# A nanobody against a YchJ-like NTF2-like domain

The starting design was a nanobody that lay against its target mainly through CDR3, with some help from CDR1. The target was a YchJ-like middle NTF2-like domain-containing protein from Flavobacteriaceae, possibly represented by a single domain. All structures and binding outcomes here came from computational prediction, not measurement.

Target sequence: MECPCGSEHKLADCCMPFLQGSQYPTTAEALMRSRYTAYVVANAKYLIDTTHPRTRHLYSKKSILQWASENQWLRLEIESASALQIVFRAYFKDAKGQDHQHYENSTFEFLGEKLYYVSGTFEE

Starting nanobody: QVQLQESGGGLVQAGSSLRLACAATGSYFRILERGWYRQAPGKQRGMVAIISEDGSTNYADSVKGRFTISRDNAKNTVYLQMNSLKPEDTATYYCHAVAVRQRLFSARIRDYWGQGTQVTVSS

Residues are numbered sequentially along each chain, not by an antibody scheme. At the CDR3 tip, binder L104 and F105 sat among the target's aromatic side chains, including Y36, Y39, W67, W73 and F88. Binder V100, A107 and I109 lay against target L58 or Y59, and binder R110 formed a salt bridge with target E124. Each mutant was compared with the parent sequence, meaning the best design up to that point.

## The CDR3 tip and CDR1

For R103K/F105T, the prediction was a decrease in binding. Binder R103 had rested against target W67, H102 and F122, while F105 had touched M32, Y36, Y39, F88 and H102. The mutant could not be placed reliably. Threonine probably filled too little of the phenylalanine's site, although the lysine may also have contributed.

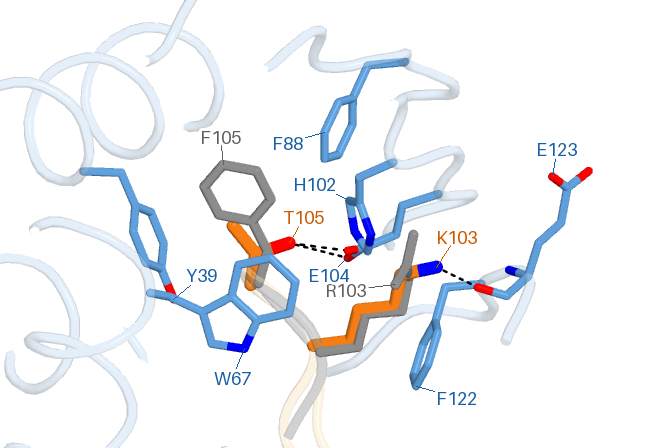
F105T and R103K near target Y39, W67, F88, H102 and F122, with old side chains gray, new ones orange and target residues blue. The close-ups each come from a single predicted structure, whose polar contacts are dashed; only those that persist from model to model count as bonds in the text.

When F29A/A107P was introduced, the complex was predicted to be weaker. Binder F29, in CDR1, had made no consistent contact, and A107 had leaned on target Y59. No dependable binding geometry emerged. Proline may have constrained CDR3, or removing the phenylalanine may have unsettled CDR1.

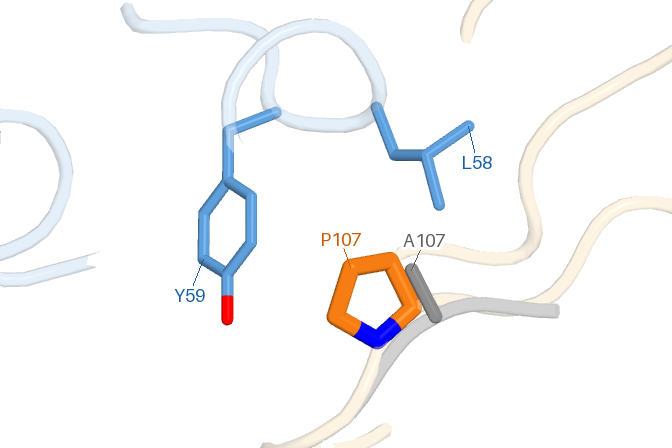
A107P beside target L58 and Y59.

With R30Q/Q102R/L104I, the binder was expected to bind less tightly. Binder R30 had hydrogen-bonded to the backbone of target H57, Q102 had done so to target Y39, and L104 had nestled against target Y39, W67, W73 and H102. The mutant's placement was uncertain, and no single mutation could be blamed.

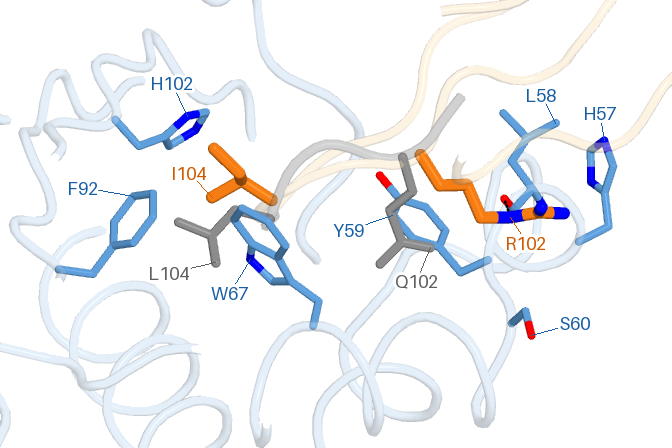
L104I and Q102R with target L58, Y59, W67 and H102.

Q102G alone gave weaker computed binding. Glycine removed the side chain that had bonded to target Y39 and touched target S63, and the model found no convincing arrangement. The glutamine probably helped position the loop, which glycine would also have made more flexible. The starting design remained the parent sequence.

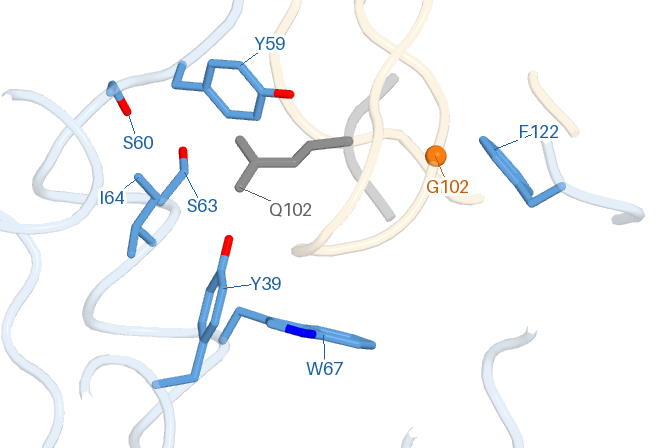
Q102G among target Y39, S63, I64 and W67.

## The edge at target L58 and Y59

For R30S/A107V, the prediction was an increase in binding. Binder S30 gave up the hydrogen bond to target H57, but V107 reached target L58 as well as Y59. Binder F105 also gained contact with target L47, and binder R108 bonded to the backbone of target F122. Valine plausibly suited this hydrophobic edge, though the two effects were not separated. Both mutations entered the parent sequence.

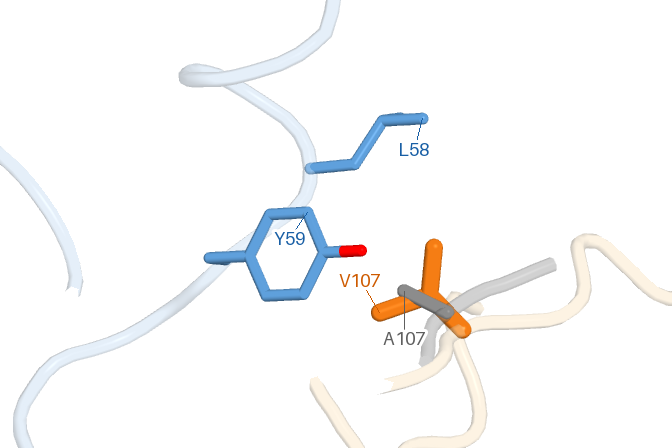
A107V next to target L58 and Y59.

Introducing R34M/V107A made the modelled complex weaker. Binder position 34, in CDR1, had no regular target contact with either side chain. Binder A107 still touched target L58 and Y59, while F105 lost target L47 and Q102 gained target Y59. These shifts did not clearly explain the decline.

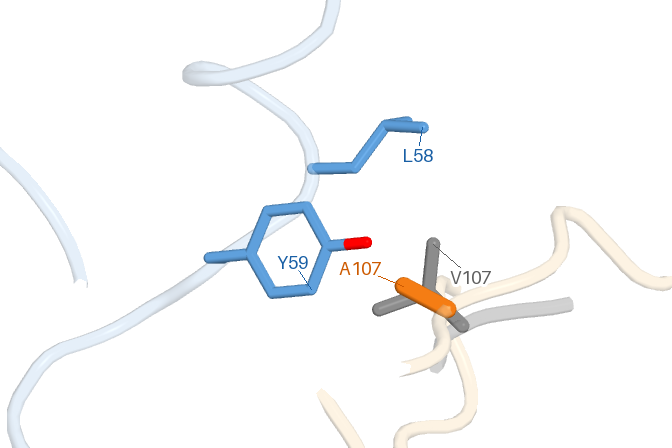
V107A alongside target L58 and Y59.

## Around target W67 and F122

With F29G/R103K, the binder was expected to bind far less tightly. Binder F29 had only grazed target S63, whereas R103 had contacted target W67 and F122 and hydrogen-bonded to target Q101 and H102. The mutant had no trustworthy docked position. Lysine lacks arginine's flat, multiply bonding end group, but glycine could equally have loosened CDR1.

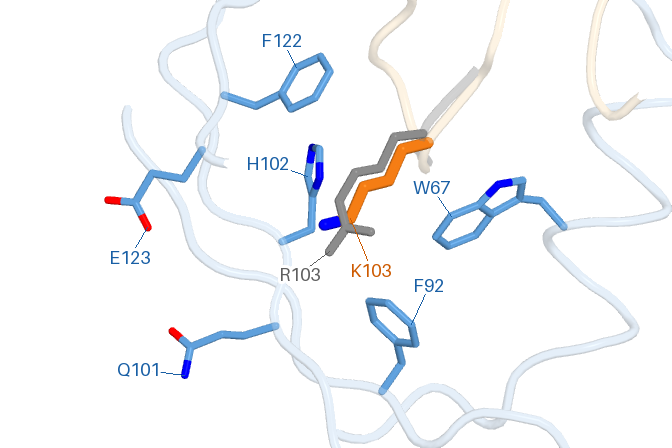
R103K near target W67, Q101, H102 and F122.

Computed binding for Y28L/Q102F was weaker. Binder Y28 had lain against target Q66 and W67 and hydrogen-bonded to target E70. Neither new side chain could form hydrogen bonds as the tyrosine and glutamine had. That was a possible cause, but the predicted complex was too uncertain to confirm it.

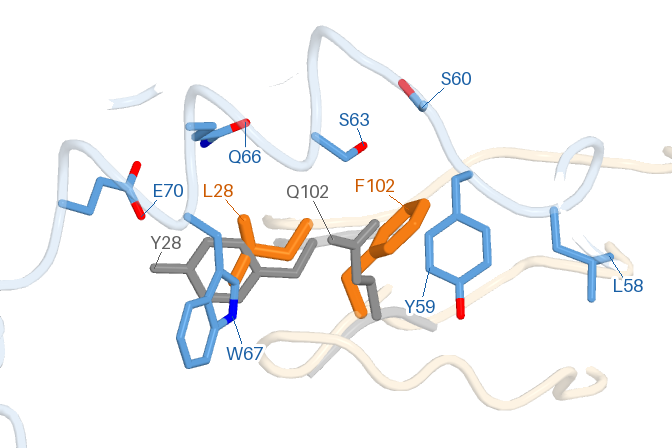
Q102F and Y28L with target S63, Q66, W67 and E70.

For R103Y, predicted binding increased. The tyrosine abandoned arginine's contacts with target W67, Q101 and H102, kept F122, and touched and hydrogen-bonded to E124. Binder Q102 now rested on target W67, and binder Y28 gained bonds to target Q66 and N71. These changes apparently outweighed the loss of a salt bridge from binder R101 to target E124 and of binder F105's contact with target L47. An aromatic ring seemed a good neighbor for target F122, and Y103 was carried forward.

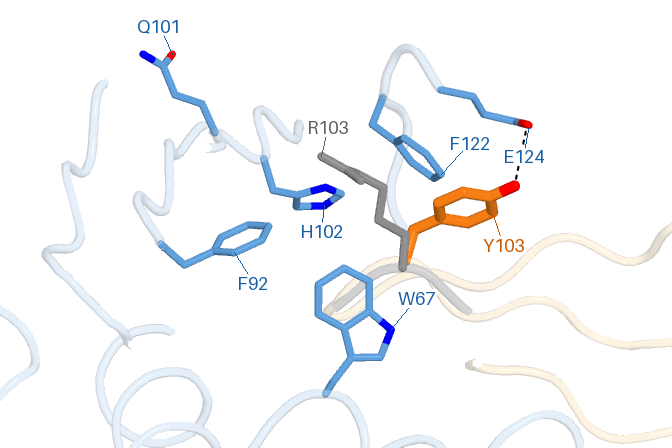
R103Y among target W67, H102, F122 and E124.

## The flanks of CDR3

When V107A was introduced alone, the complex was predicted to be much weaker. The alanine retained target L58 and Y59 and even added a backbone hydrogen bond to Y59, while binder Q102 lost contact with target W67. The contacts explained little of so large a drop, but valine's extra bulk may have filled this edge better and steadied the loop.

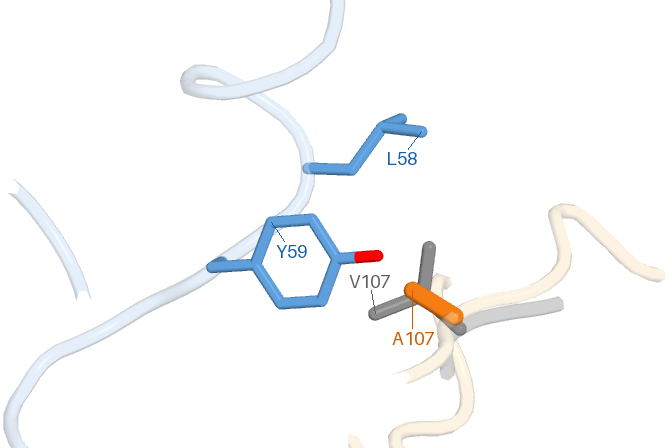
V107A against target L58 and Y59.

With Q102K/S106L/V107E, the binder was expected to bind much less tightly. Binder S106 had hydrogen-bonded to target E104 and Y117, and the mutant could not be positioned with confidence. Leucine may have crowded that site, glutamate brought charge to the hydrophobic edge, and lysine replaced the glutamine bonded to target Y39. Any of these could have contributed.

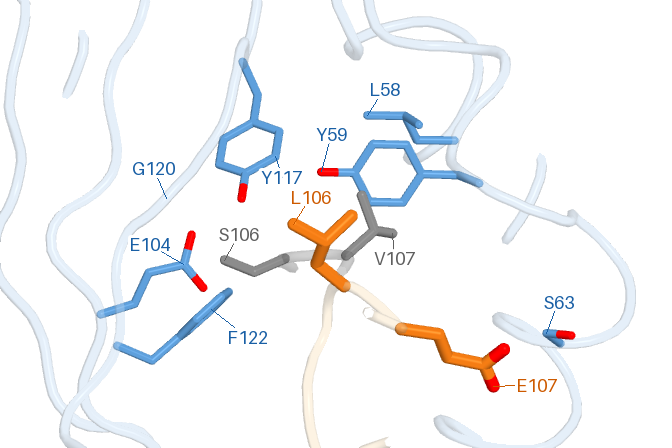
S106L and V107E near target L58, Y59, E104, Y117 and F122.

V100L/R110E gave far weaker computed binding. Binder L100 still touched target L58, but E110 lost the salt bridge with target E124 and might have been repelled by it. Binder I109 also left target L58, and binder R108 lost a hydrogen bond to the backbone of target G120. Charge reversal was a likely cause, though it was not tested alone.

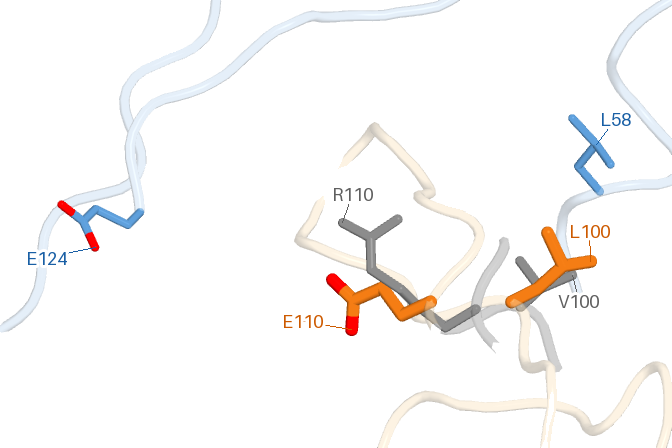
V100L and R110E with target L58 and E124.

For R34M/A99I/S106A, the prediction was increased binding. Binder positions 34 and 99 had no persistent target contact before or after. Binder A106 gave up serine's hydrogen bonds and sat against target G120 and F122. Binder Q102 gained a bond to target S63, while R108 lost its bond to target G120. A small nonpolar side chain may have suited position 106, or the other mutations may have shaped the loops. All three joined the parent sequence.

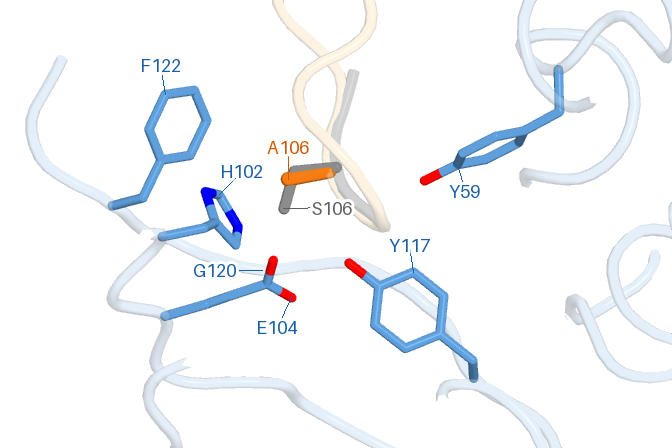
S106A beside target E104, Y117, G120 and F122.

## The aromatic pocket

Introducing L104F made the predicted complex tighter. The phenylalanine kept leucine's contacts with target Y39, W73 and H102, including the backbone hydrogen bond to Y39, and added Y36, W67, F88 and A90. Binder Q102 gained packing and a hydrogen bond with target I64, although binder Y103 lost its bond to target E124. The larger ring probably filled the pocket more completely, and it was retained.

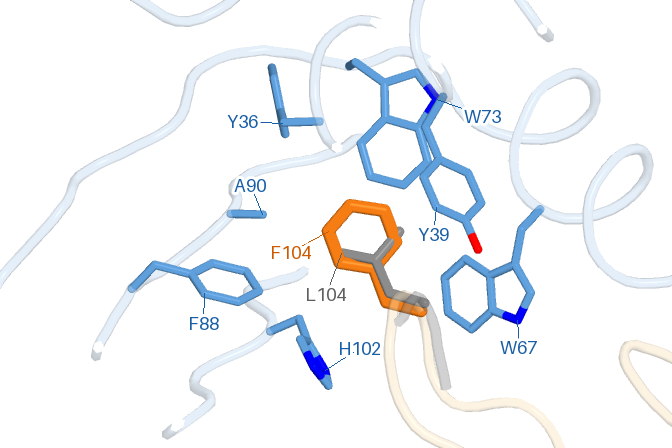
L104F among target Y36, Y39, W67, W73, F88, A90 and H102.

With T57I/F104L/R110D, the binder was expected to bind far less tightly. Binder position 57, in CDR2, had no lasting target contact in either form. Binder L104 lost target Y36, W67 and A90, and D110 lost the salt bridge with target E124. Hydrogen bonds from binder Y28 to target Q66 and from binder Q102 to target S63 and I64 also disappeared. Poorer pocket filling and charge reversal probably both contributed.

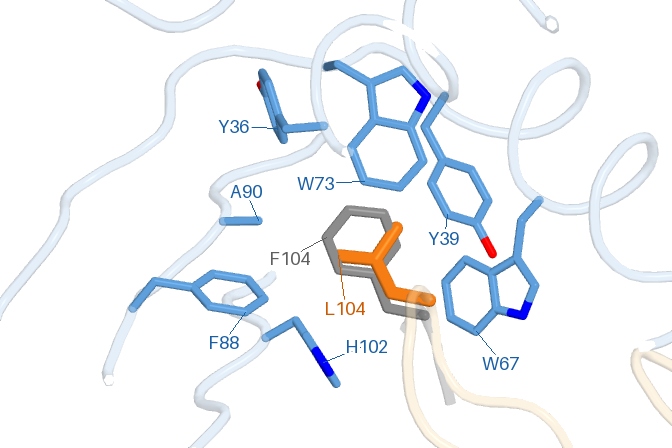
F104L with target Y36, Y39, W67, W73, F88, A90 and H102.

## The interface as a whole

The best design carried R30S/R34M/A99I/R103Y/L104F/S106A/A107V. It was predicted to bind far better than the starting design, with a confidently modelled interface.

Final nanobody: QVQLQESGGGLVQAGSSLRLACAATGSYFSILEMGWYRQAPGKQRGMVAIISEDGSTNYADSVKGRFTISRDNAKNTVYLQMNSLKPEDTATYYCHAVIVRQYFFAVRIRDYWGQGTQVTVSS

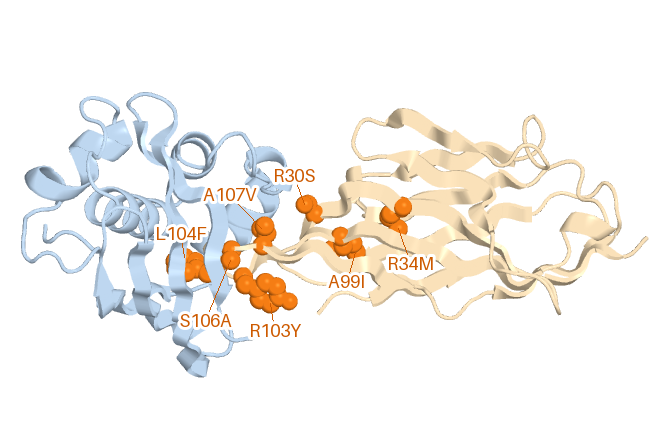
The final complex, with the target pale blue, the binder pale orange and side chains that differ from the start shown as orange spheres.

The predictions favored a CDR3 that filled the target's aromatic pocket with F104 and F105. Around this core, they preferred tyrosine over arginine at binder position 103, beside target F122, and valine over alanine at 107, against target L58 and Y59. They also favored keeping binder Q102 for its hydrogen bonds near target Y39 and S63.

With less certainty, because these positions changed only in combination, they favored F105 itself, Y28 against target Q66 and W67, a small residue at binder position 106, and R110 opposite target E124. The choices to avoid were glycine at 102 and smaller side chains at 104 or 107, and, more tentatively, lysine at 103, threonine at 105, proline or glutamate at 107, and an acidic residue at 110.